Editing a minibinder against a DUF6262 family protein

The target is a DUF6262 family protein from Actinomycetes: MNNIKDLNRVERACTDLRRDGRTVTFTAVAAHTGLGRTTLYRHPTLRAVIDHHRHQTTDTGTLTAITDELATLRAAIDAIAARVRRHEEQLRRINTRQPT

The starting binder is: MEREREREREREIRRLLRKLYFQYGKEIKKIFFKLYNLLLKVIKNKKISNKDKKIIVKIIKKLLKRAMRVFKRALKN

Predicted structure:
């Protein structure tokens, strides 16, 4: 019961640290959760979660870079689409003699 | 005189639109190339799970479709 609560707190701490661009470490997780570092080391499940996020930081760094590039490319496509729409509107205004 | 000004303005805007549509085609081609290279990078990466690869490939396919719609719209004008 308490192990599940601690597991959720540790998982959230790891996620929050990564969101903030901070390195996932036992010291940082302890500070975020209020749990002792010894507690985190002694519990195999809690340790495994932290170790997973530390390994995921290497893989997550790669996935984050890919995801960021995809978001950048989507924004670029949408920017081009917006510029096309603006120019279509300008052309329509010229063709009608009266801007409406 | 106003009619000639209006026609001159129209020609200038059409020239601008053609220039920008040509530029948009180049920009969209660069985006296709970047998406293709990203697809190859994802497929070749041994540290990315097959599950995550499938998700990323789906996202890339959606972006290719969106880029194609923009490209077709830019070519119409």
């Amino acid at each position: 019961m308490n192990n599940i609560k601690d597991l959720n707190r540790v998982e959230r701490a790891c996620t929050d640290l990564r969101r903030d661009g901070r390195t996932v470490t036992f010291t940082a997780v302890a500070a975020h959760t209020g749990l002792g570092r010894t507690t985190l080391y002694r519990h195999p499940t809690l340790r495994a979660v932290i170790d997973h996020h530390r390994h995921q930081t290497t893989d997550t760094g790669t996935l984050t870079a890919i995801t960021d590039e995809l978001a950048t490319l989507r924004a670029a496509i949408d920017a081009i689409a917006a510029r096309v729409r603006r120019h279509e509107e300008q052309l329509r205004r010229i063709n009608t003699r009266q801007p409406t | 005189m106003e009619r000639e000004r209006e026609r001159e303005r129209e020609r200038e805007i059409r020239r601008l639109l053609r220039k920008l549509y040509f530029q948009y085609g180049k920009e969209i081609k660069k985006i296709f190339f970047k998406l293709y290279n990203l697809l190859l990078k994802v497929i070749k990466n041994k540290k990315i799970s097959n599950k995550d690869k499938k998700i990323i490939v789906k996202i890339i396919k959606k972006l290719l479709k969106r880029a194609m719609r923009v490209f077709k719209r830019a070519l119409k004008n």

Nothing here was tested at the bench, so every structure and every effect on binding is a computed prediction.

When you put Y24S into the binder, predicted affinity for the target rises. In the binder's first helix, Tyr24 lies against the target's Ile80, Arg83, Val84 and His87, hydrogen bonding to the histidine. Serine gives up those contacts and hydrogen bonds to Arg83, so a small polar group may suit this spot better than a bulky ring. This candidate becomes the reference, the best design so far, on which new edits are made and judged.

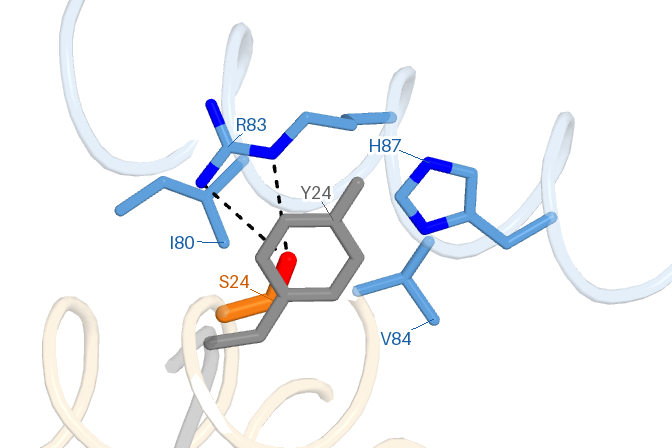
Y24S near the target's Ile80, Arg83, Val84 and His87, with the old side chain gray, the new one orange and target residues blue. These views use one predicted model apiece and draw its polar contacts as dashes; only those that persist from model to model count as bonds in the text.

With R14K and I48L together, predicted binding holds steady against the reference. Lysine at binder position 14 loses arginine's hydrogen bond to the target's Asn95 but rests against Leu91 and Ile94. In the binder's loop, Leu48 reaches the target's Thr62 and Leu63 and makes a backbone hydrogen bond to Asp59, where isoleucine only grazed the surface. The extra contacts bring no net gain, and neither edit is kept.

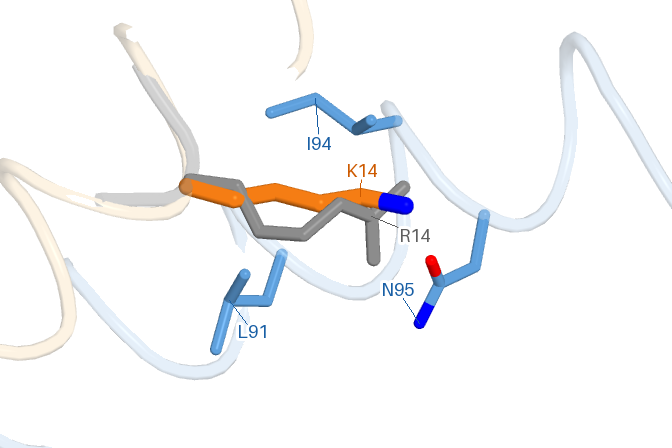
R14K beside the target's Leu91, Ile94 and Asn95.

Variant R14K, on its own, behaves in the model as the reference's equal. This time the binder's Lys14 finds no lasting partner, so the contacts with the target's Ile94 and Asn95 both go. They appear to be dispensable, though Arg14 stays.

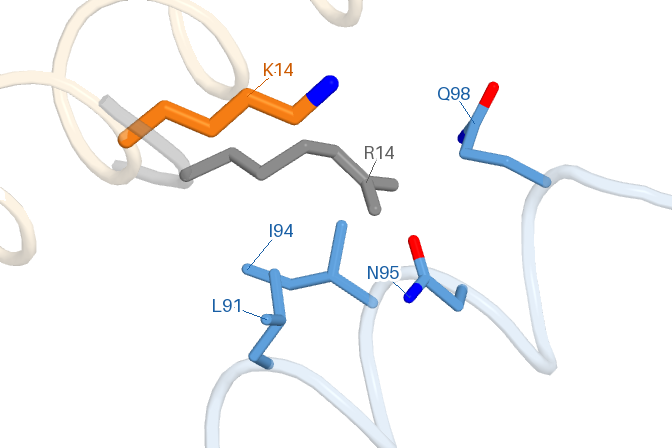
R14K with the target's Leu91, Ile94, Asn95 and Gln98.

Relative to the reference, E27I with K47Y leaves the predicted association unchanged. Binder position 27 trades a salt bridge with the target's Arg83 for nonpolar contact with Ile80. In the loop, Tyr47 loses lysine's backbone hydrogen bond to the target's Thr58 and only brushes His55 and Asp59. Gains and losses may cancel, or neither position may matter much. Both edits are dropped.

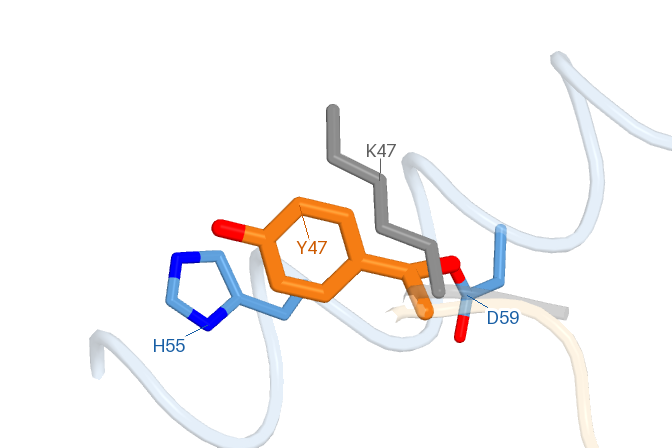
K47Y near the target's His55 and Asp59.

The I28W variant's predicted affinity sinks far below the reference. Tryptophan meets the same target residues as isoleucine, Ile77 and Ile80, but the binder shifts, and its Arg14 and Leu17 lose contacts farther along the helix. The likely reason is that the large ring cannot fit where a compact side chain sits snugly. Ile28 stays.

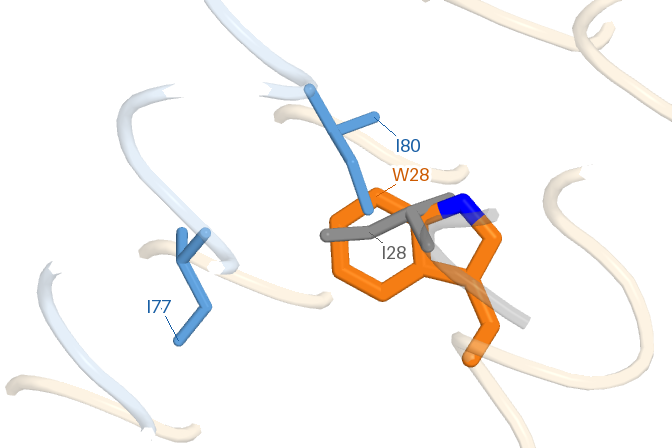
I28W against the target's Ile77 and Ile80.

The next candidate is S24G, and it is predicted to bind more loosely than the reference. Glycine cannot make serine's hydrogen bond to the target's Arg83, and the binder's Tyr21 also loses its bond to the backbone of the target's Glu88. Smallness alone therefore seems insufficient at position 24. A polar group probably helps, and glycine also tends to destabilize helices. Ser24 is retained.

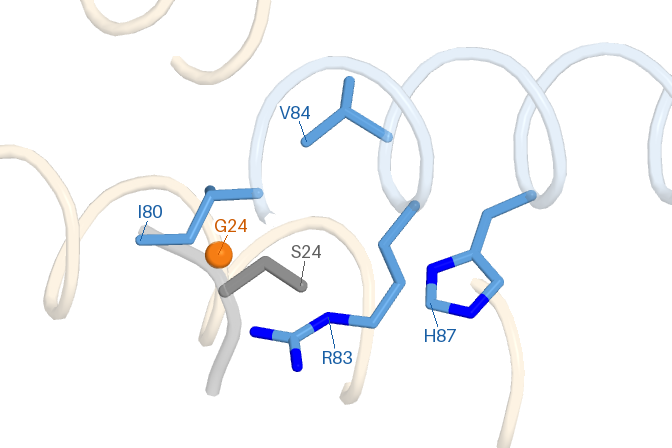
S24G facing the target's Ile80, Arg83, Val84 and His87.

When you put E27G into the binder, predicted affinity holds. The salt bridge to the target's Arg83 disappears, and glycine makes only glancing contact with Ile80. Two different replacements have now removed this bridge without a net cost, suggesting that it contributes little. The reference keeps Glu27.

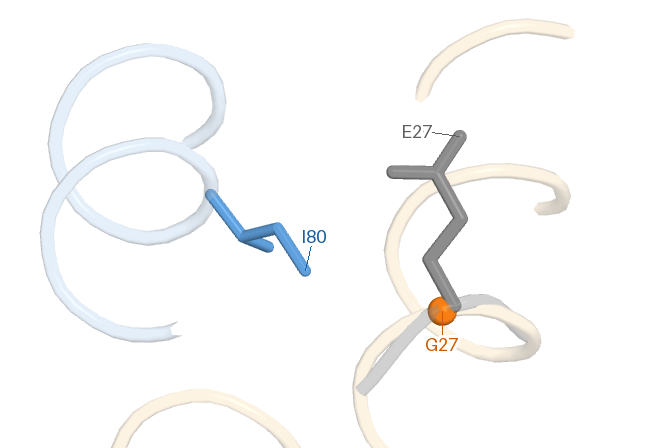
E27G near the target's Ile80.

With K47Q and L63A, computed binding stays level with the reference. The binder's Gln47 leans on the target's Thr58 in place of a backbone hydrogen bond. In the second helix, Ala63 largely loses leucine's contact with the target's Arg74 and Ile77, while the binder's Ile59 picks up Arg74, perhaps compensating. Neither edit carries forward.

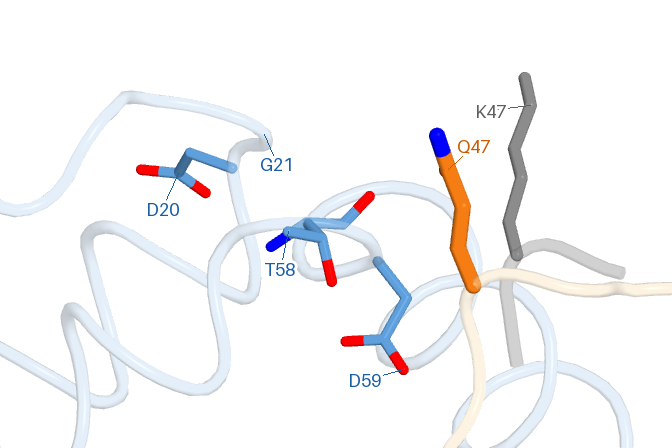
K47Q with the target's Asp20, Gly21, Thr58 and Asp59.

Variant L35R behaves in the model as a severely compromised binder. The binder's Leu35 sits against the target's Leu73, in a nonpolar stretch of helix. With arginine there, the binder cannot be placed reliably, so there are no new contacts to interpret. Burying a charge in this greasy patch is a plausible cause, and Leu35 remains.

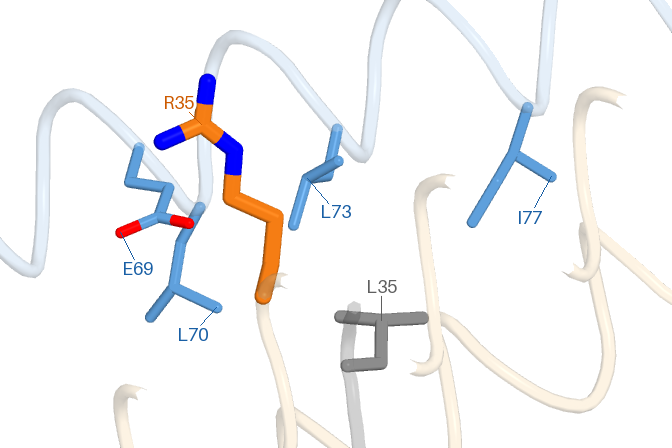
L35R laid onto the earlier design's pose, near the target's Glu69, Leu70, Leu73 and Ile77.

Relative to the reference, K41R strengthens the predicted association. Lys41, late in the binder's first helix, has no persistent partner, whereas arginine forms a salt bridge with the target's Glu69. Its longer reach and broad charged tip probably make that pairing easier. Nearby, the binder's Ser49 and Asp52 gain hydrogen bonds to the target's Thr58. This candidate is the new reference.

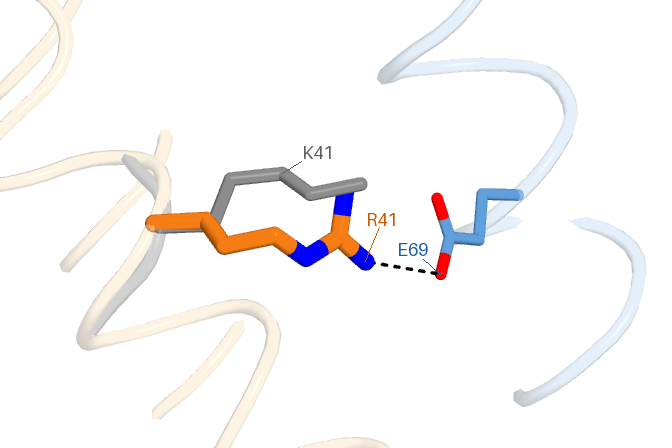
K41R beside the target's Glu69.

The predicted affinity of the variant with L35E and R66Q falls far below the reference. The binder's Glu35 hardly reaches the target's Leu73, while Gln66 keeps contact with Ile77 but turns a salt bridge with Asp78 into a hydrogen bond. The two effects cannot be separated, although the result with L35R makes a charge at position 35 the likelier culprit. Both edits are discarded.

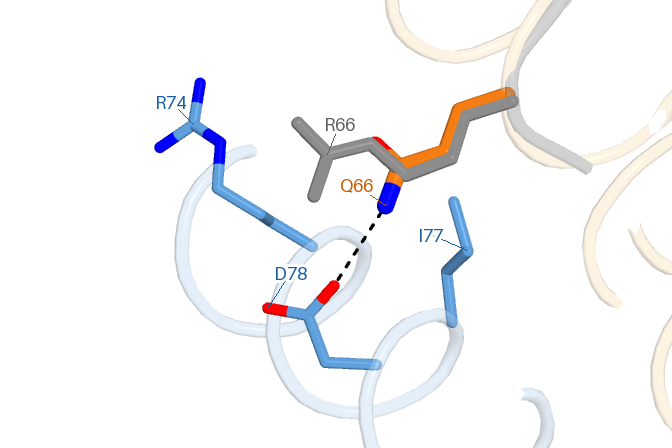
R66Q with the target's Arg74, Ile77 and Asp78.

The next candidate combines Y21M and S24D, and it is predicted to bind more tightly than the reference. The binder's Met21 retains contact with the target's His87 but gives up tyrosine's contacts with Val84, Glu88 and Leu91. Asp24 turns serine's hydrogen bond with the target's Arg83 into a salt bridge and also touches Ile80 and Val84. A short acid fits the earlier pattern at position 24, but either edit could be responsible. Both enter the reference.

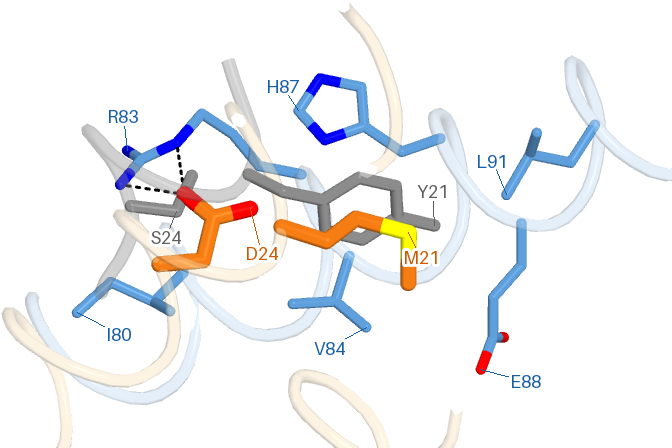
Y21M and S24D among the target's Ile80, Arg83, Val84, His87, Glu88 and Leu91.

When you put K47R and R73H into the binder, predicted affinity is about the same. Arg47, like lysine, only skims the target around Thr58. The binder's His73 replaces a salt bridge to the target's Glu88 with a hydrogen bond, and avoids arginine's close approach to the like-charged Arg85. Losing an attraction and a repulsion together may even out. Neither edit is adopted.

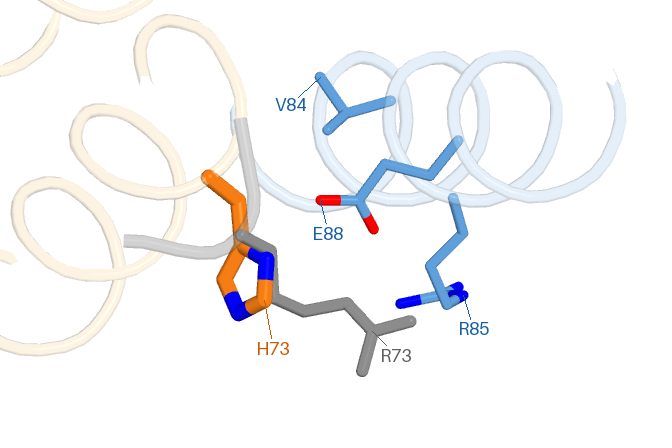
R73H near the target's Val84, Arg85 and Glu88.

With R3N and R14K, modelled binding again matches the reference. The binder's Asn3 lets go of Thr100 at the target's very end, while Lys14 preserves the contact with Leu91 and the hydrogen bond to Asn95 and adds Ile94. This end of the binder seems tolerant, and the reference is unchanged.

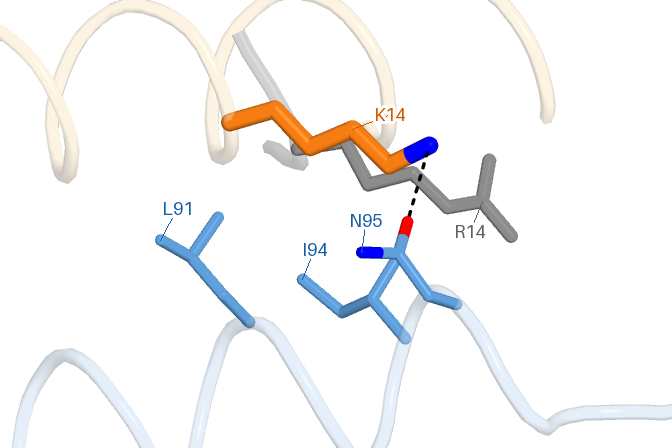
R14K alongside the target's Leu91, Ile94 and Asn95.

Variant I31V behaves as a binder of equivalent predicted strength. The binder's Ile31 touches the target's Ala76 and Ile77, and valine touches Leu73 and Ile77. Both side chains are branched and nonpolar, which probably explains why the patch accepts either. Ile31 is kept.

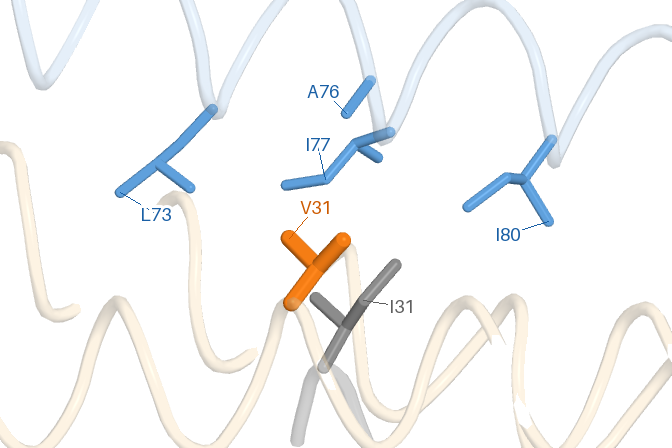
I31V with the target's Leu73, Ala76, Ile77 and Ile80.

Relative to the reference, K30V with K34L greatly strengthens the predicted association. The binder's Lys30 has no stable contact, whereas valine meets the target's Thr45. Leu34 keeps lysine's contact with the target's Leu73 and adds Val49 and His52, and the binder's Phe33 now reaches the target's Leu7 and Asn8. Replacing the two charges seems to widen the nonpolar face onto further target helices, though neither edit is tested alone. Both are kept.

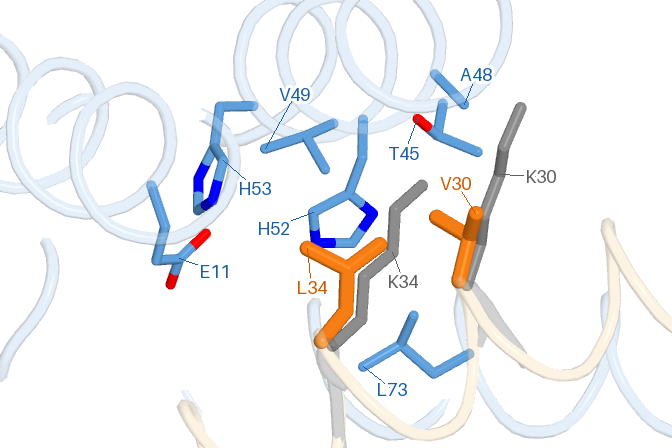
K34L and K30V with the target's Glu11, Thr45, Ala48, Val49, His52, His53 and Leu73.

This last candidate is the best overall. It carries Y21M, Y24D (by way of serine), K30V, K34L and K41R, and is predicted to bind far better than the starting design, with a confidently modelled interface.

Its sequence is: MEREREREREREIRRLLRKLMFQDGKEIKVIFFLLYNLLLRVIKNKKISNKDKKIIVKIIKKLLKRAMRVFKRALKN

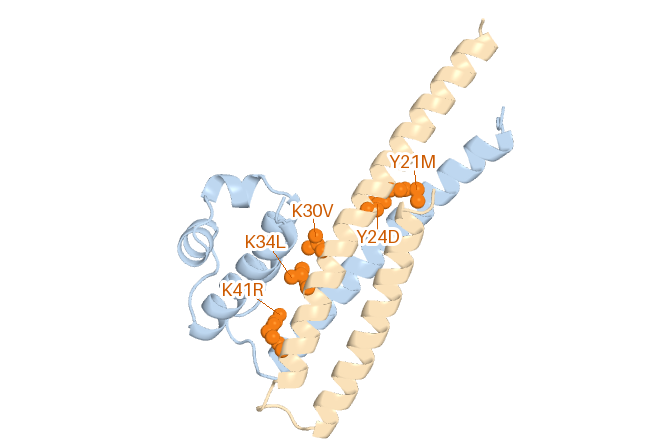
The final complex, with the target pale blue, the binder pale orange and side chains that differ from the start as orange spheres.

The predictions favor a binder that covers the target's Leu70, Leu73, Ile77 and Ile80 with aliphatic side chains. At the center of that face, they support isoleucine at binder position 28, isoleucine or valine at 31 and leucine at 35. They also favor extending it with Val30 and Leu34 as a pair, which brings in the target's Thr45, Val49 and His52 and accompanies new contacts from the binder's Phe33.

On either side of this core, the predictions favor well-placed polar groups. Binder position 24 does well with a short side chain facing the target's Arg83, either serine or, alongside Met21, aspartate. Position 41 prefers arginine, which pairs with the target's Glu69 and, in the final design, Glu11. Binder positions 3, 14, 27, 47, 48, 63 and 73 tolerate the substitutions tried, mostly in pairs, without predicted gain. The choices to avoid are a bulky ring at 28, a charge at 35, and glycine or tyrosine at 24.